Mutating a minibinder against an Anisakis simplex protein

The target is an Ephrin_rec_like domain-containing protein from Anisakis simplex, possibly just one domain of it: MHYQSVLCNPGTFHNETSGRCEPCARGTYQRNMGRARCELCPKASTTLHLAATTVDECVVECRPGNYLDVSTGVCEQCGHMGYQPKAGSTSCYPCPHGTVSLTKNATSLGQCIYNCPPGQQHTSDGACEPCAVGFYKALNDVLCQPCPASTTTEDIGSTSATHCLLRMNF

Our starting binder has 77 residues: GLEEILRRMSPAELERLEEELVEPFNSTHRQLFAVEARMRASGGGSEADRAERERLKAILAVLIPMLEAVHEEQHAQ

Predicted complex (target, then binder):
């Protein structure tokens, strides 16, 4: 036992190798003074910062492709416009301009692929196909969007919601 | 290495670097998409097409980690 360990504040531990008080790593905490180690957060949780002092700082560790919405405490997917390679993140990195992810949980920049032109979306094999009747894809859309209720388009490959017209059939 | 260099850059310098990397990333991705589409249409493509696909993949293998590191550093700042 080293006397210096009784002097370490909560959120730190006495590192025998360095002889210093060092902050608890992410995923650990220490509530008490004078300790030589930090306690692990519960399974599937982590801390957002170093030097956590209580288990209450342990939050859900979101998987890659997701982020923790700190206002709700819930993991959210990055969506079609972002990616996240690391677990335990609170945000996603953006796909570069002109690229989108076909999945909402991209884990790599390599999943940000060239967006299809208006009126088209990606097929499962990466080609572009025209939107079906009843759908459109505008310049800023990722996927073909359904027309609002009671409307449809007359042709494939529609490029705007203005092509969605009222259904007049019986 | 790269992480240390990036950490010393200002937010404005990181943004400029990101912009400089995005263009070749997008261009290479677009070219790769075109080559792969040509290969699908021709039942697997020519040897020239396969060679071009591999060249483009090699470029992306360099660009992707670089741009990911830039995004990570921008986020950390």

The site is mostly loops. The binder's second helix lies against target P96, H97, L109, I113 and G126, while its third meets target Y83, K86, S91, Y93, S108 and L109. All structures and binding outcomes here are model predictions, so experiments might tell a different story. Each mutant is made from the working design, the best binder so far, and compared with it.

Q: Binder N26 hydrogen-bonds to the backbone of target H97. If N26T were made, would predicted binding suffer?

A: No, it would improve, and N26T enters the working design. Threonine only grazes target P96, H97 and T99, while binder F33 gains contact with target C128. The local contacts do not explain the improvement.

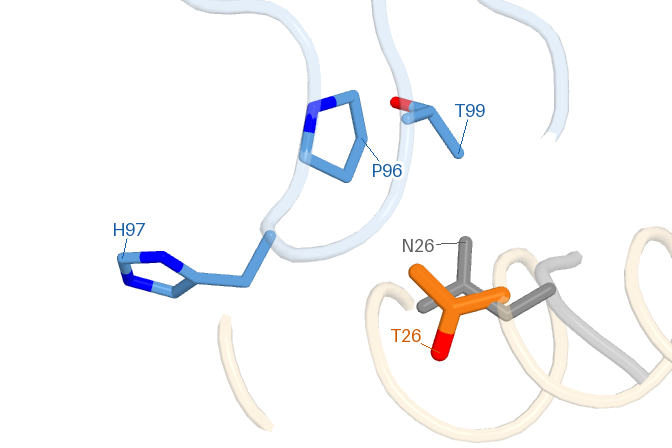
N26T beside target P96, H97 and T99, with the old side chain gray, the new one orange and target residues blue. The close-ups each come from a single predicted structure, whose polar contacts are dashed; some don't hold up in repeat predictions, and the text doesn't count them.

Q: Binder F33, farther along the second helix, rests against target Y114 and C128. Does F33V hurt or help predicted binding?

A: Neither, so F33 stays. Valine just brushes target G126, and binder R40 shifts from target A127 to D125. The large ring seems dispensable here.

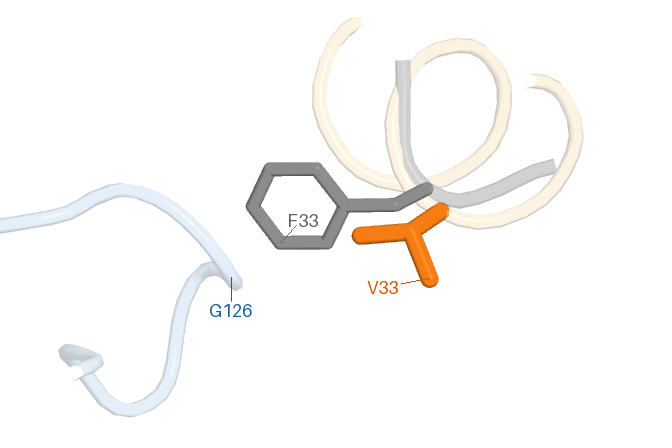
F33V near target G126, with the old binder laid onto the new pose.

Q: Binder H29 bonds to the target's C112 backbone and touches its I113. Binder L67 and E68 both touch target L109, and E68 also bonds to that residue's backbone and meets target Y83. Is H29V+L67W+E68D predicted to be better, worse or the same?

A: Far worse, and we drop it. No reliable bound arrangement emerges, and this mutant alone cannot tell us which mutation is responsible.

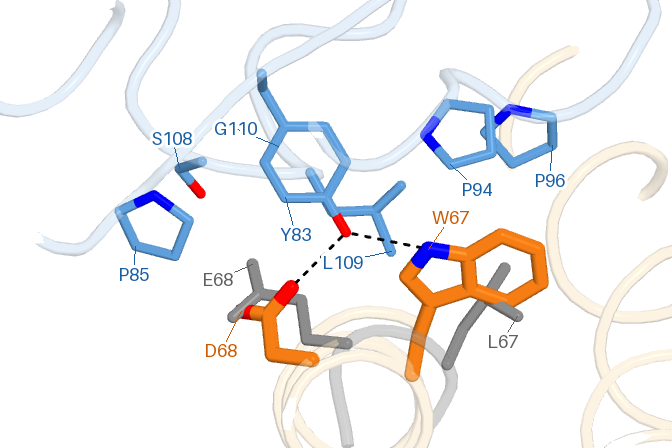
E68D and L67W with target Y83, P96, S108 and L109.

Q: Binder E68, on the third helix, lies against target Y83 and L109 and bonds to the latter's backbone. Should we expect tighter or looser binding after E68F?

A: Looser, by prediction, so E68 stays. The binder cannot be placed with confidence. A phenyl ring cannot reproduce glutamate's hydrogen bond, which may be the trouble.

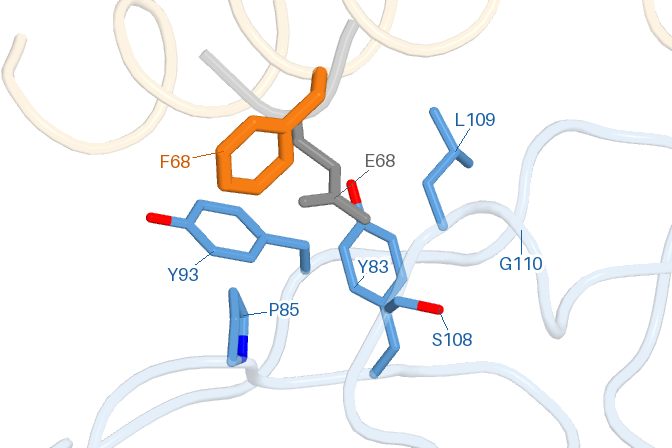
E68F with target Y83, Y93, S108 and L109.

Q: E68R puts a long, positive side chain at that same spot by target Y83 and L109. Is it harmful or helpful?

A: Very harmful in the prediction, and we keep glutamate. Again there is no trustworthy placement. Arginine donates hydrogen bonds where glutamate accepts them, so the spot may need an acceptor.

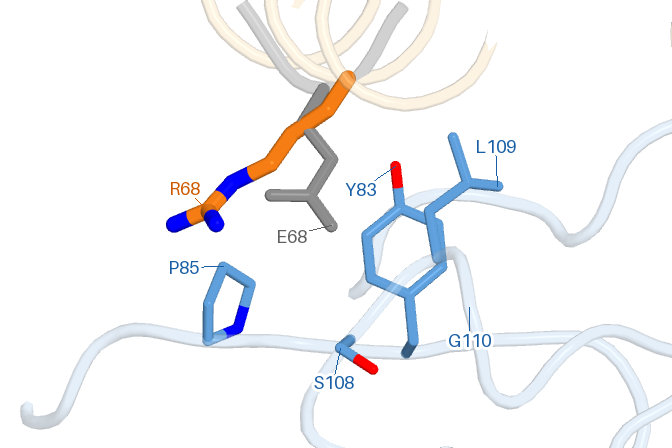
E68R with target Y83, S108 and L109.

Q: Binder T26 grazes the target loop around H97, binder H29 engages target C112 and I113, and binder H75 bonds to target S91 and touches its Y93. Is the binder improved by T26S+H29K+H75W?

A: It appears not; predicted binding is about the same, and none is adopted. Serine bonds to the target's H97 backbone. Lysine touches target T99 and bonds to the backbone at target G110 and C112. Tryptophan keeps target Y93 but loses the S91 bond. Gains and losses may cancel.

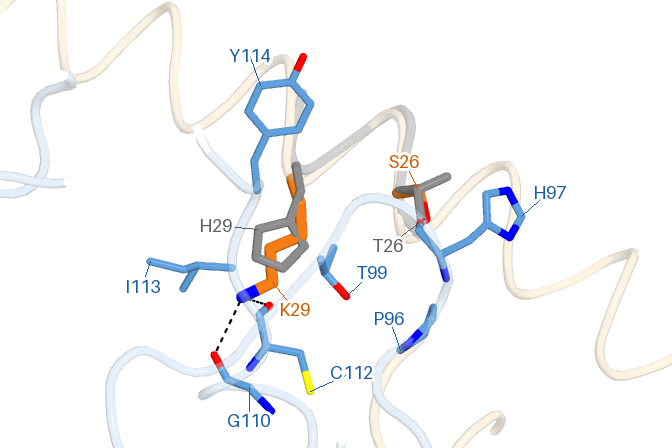
H29K and T26S with target H97, T99, G110 and C112.

Q: Binder H29 still bonds to the target's C112 backbone and leans on its I113. If H29Q were made, would modelled binding suffer?

A: No, it would improve, and we carry H29Q forward. Glutamine keeps both contacts, and binder I64 gains target G110. Perhaps the flexible amide makes the bond more comfortably, though its unchanged partners leave the reason open.

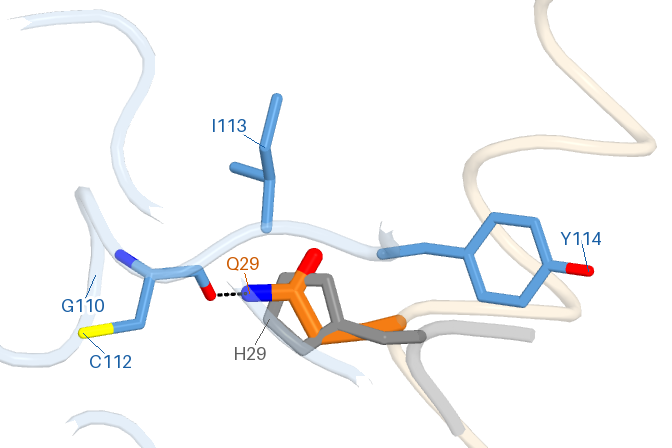
H29Q with target G110, C112, I113 and Y114.

Q: Binder E68 now bonds to target S108 as well as the L109 backbone, and still touches target Y83. Does E68D hurt or help predicted binding?

A: It hurts greatly, so E68 remains. No dependable complex emerges. Aspartate keeps the charge but is one carbon shorter, suggesting that reach matters too. This mutation could by itself account for the earlier result with H29V+L67W+E68D.

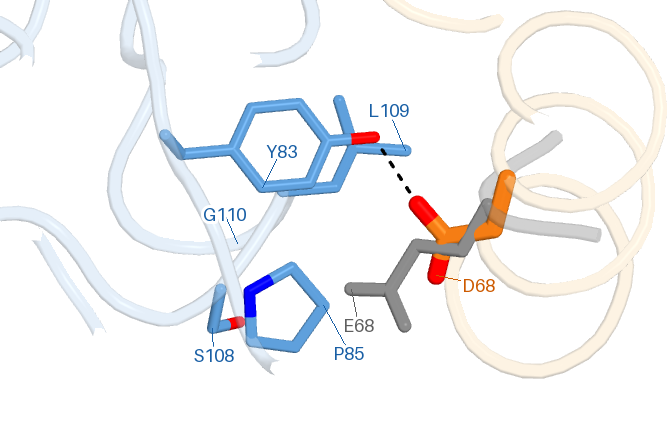
E68D with target Y83, S108 and L109.

Q: Binder F25, on the second helix, spans target P96 and L109. Is F25L predicted to bind better, worse or the same?

A: Far worse, and we discard it. Leucine holds target L109 but loses P96. Being hydrophobic is apparently not enough; bridging these two loops probably takes a ring's breadth.

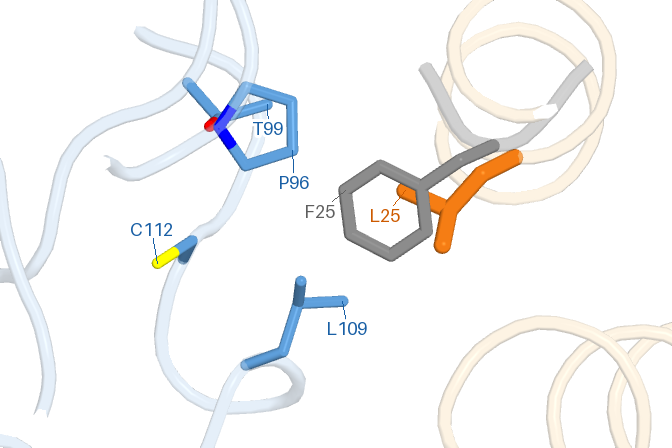
F25L with target P96, T99, L109 and C112.

Q: Binder H71, on the third helix, bonds to target Y83 and nestles against both Y83 and Y93 of the target. Tighter or looser after H71S?

A: Looser, as computed, so H71 stays. Serine only skims those tyrosines and target L109. Contacts shuffle along the second helix too: binder Q29 gains a bond to the target's Y114 backbone, while binder F25 loses target P96. Serine is likely too small to fill the ring's place.

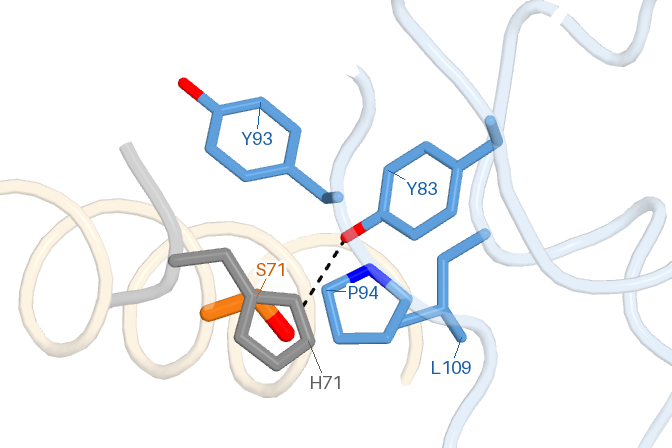
H71S with target Y83, Y93, P94 and L109.

Q: Binder I64, earlier in that third helix, sits against target L109 and G110. Is I64L harmful or helpful?

A: Harmful, the prediction says, and I64 stays. Leucine touches the same pair and binder R40 gains a bond to the target's D125 backbone, but binder E68 loses its bond to target S108. Moving the side chain's branch may disturb the neighboring glutamate.

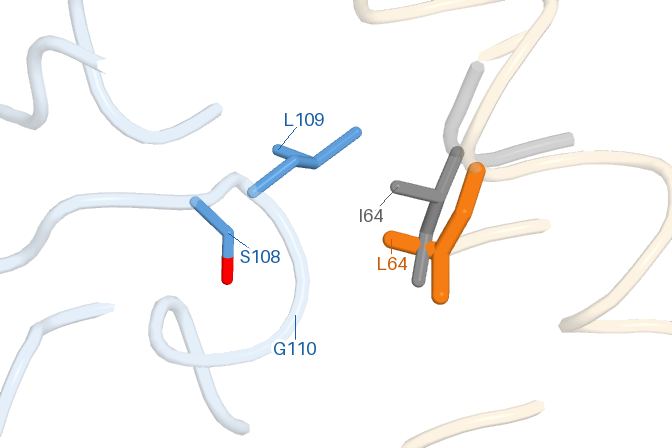
I64L with target S108, L109 and G110.

Q: Binder V22, on the second helix, touches target P96. Is the binder improved by V22S?

A: It appears so; predicted binding improves, and V22S joins the working design. Serine still touches target P96. Binder F25 adds target T99 and C112, and binder T26 bonds to the target's H97 backbone. The smaller residue may let the helix settle against the loop.

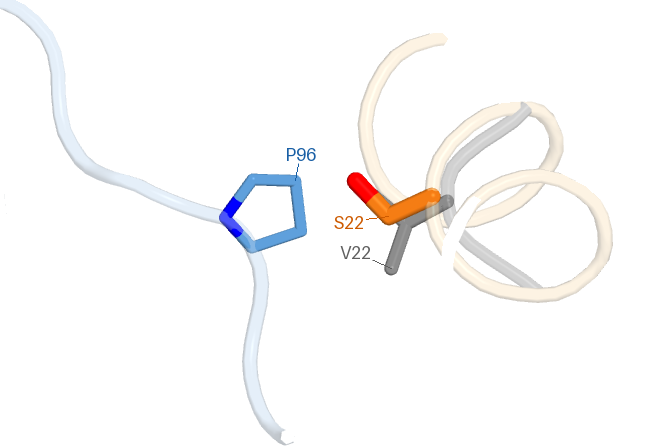
V22S beside target P96.

Q: Binder E20 has no lasting target contact, binder F25 touches target P96, T99, L109 and C112, and binder H75 touches target Y93. If E20L+F25Y+H75Y were made, would predicted binding suffer?

A: No, it would improve, and all three go forward. Binder L20 still has no consistent partner. Binder Y25 lies against target P96, T99 and L109 and bonds to the backbone at target L109 and C112. Binder Y75 spreads across target S91, Y93 and P94. A hydroxyl satisfying loop backbone groups and a broader ring contact are both plausible gains, but we cannot credit any single mutation.

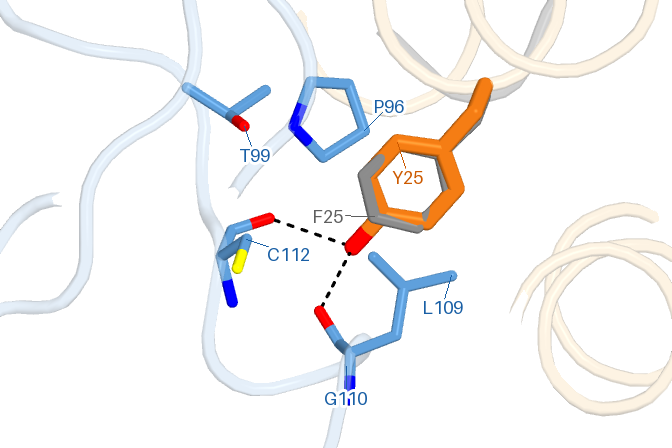
F25Y with target P96, T99, L109 and C112.

Q: Binder Q29 bonds to the target's C112 backbone, binder R40 touches target A127, and binder E68 engages target Y83, S108 and L109. Does Q29E+R40K+E68M hurt or help computed binding?

A: It hurts, and we keep none of them. The binder docks differently: glutamate meets target S89, T90 and S91, lysine bonds to the target's S71 backbone, and methionine lies on target Y93 and P94. Losing the bonds of binder E68 may contribute, though the three effects cannot be separated.

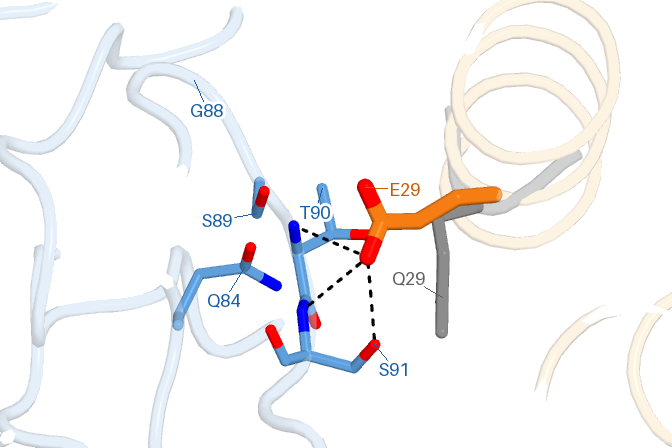
Q29E with target S89, T90 and S91, the old binder laid onto the new pose.

Q: Binder H71 bonds to target Y83 and now fits against target Y83, Y93 and P94. Is H71A predicted to be better, worse or the same?

A: Far worse, so histidine stays. Alanine retains only target Y93. Binder T26 loses its hold on target H97, G98 and T99, and new contacts from binder E18 and Q29 do not compensate. As with serine, a small side chain seems unable to replace the ring and its hydrogen bond.

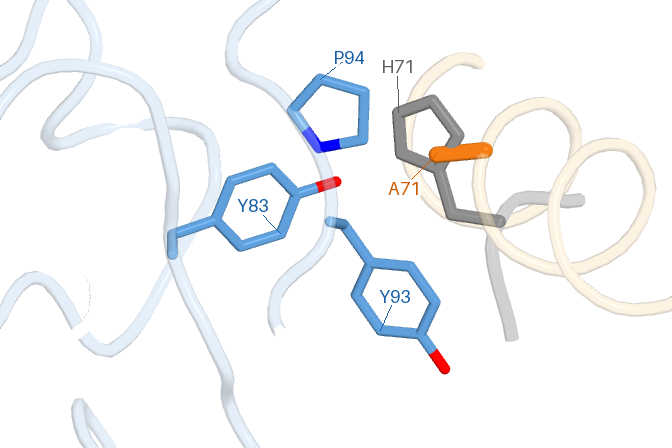
H71A with target Y83, Y93 and P94.

The best design overall carries E20L+V22S+F25Y+N26T+H29Q+H75Y. It is predicted to bind far better than the start, with a confidently modelled interface: GLEEILRRMSPAELERLEELLSEPYTSTQRQLFAVEARMRASGGGSEADRAERERLKAILAVLIPMLEAVHEEQYAQ

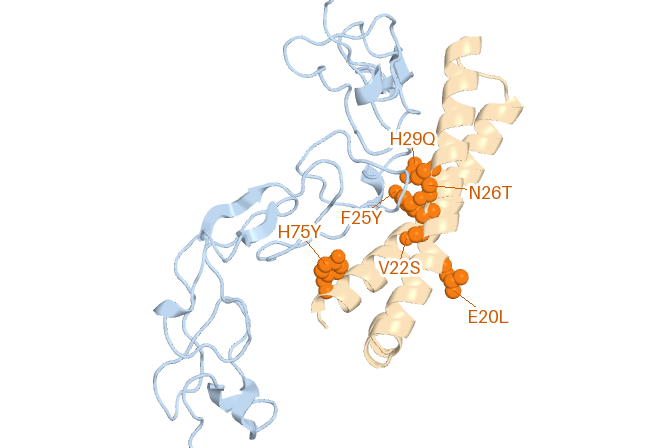
The final complex, with the target pale blue, the binder pale orange and side chains that differ from the start as orange spheres.

So what does this target want? On the binder's third helix, the predictions favor glutamate at 68, reaching target S108 and the L109 backbone, with isoleucine beside it at 64 and histidine at 71 against target Y83 and Y93. The best design also keeps binder L67 on target L109 and a salt bridge from binder E72 to target K86, though neither is tested alone.

On the second helix, they favor an aromatic ring at 25 bridging target P96 and L109, small polar serine at 22 and threonine at 26 along the target's P96 loop, and glutamine at 29 bonding to the target's C112 backbone. Tyrosines at binder 25 and 75 are favored as part of a group, and binder 33 tolerates valine. The predictions argue against replacing binder E68, even with aspartate, against shrinking binder H71, and against leucine at binder 25 or 64.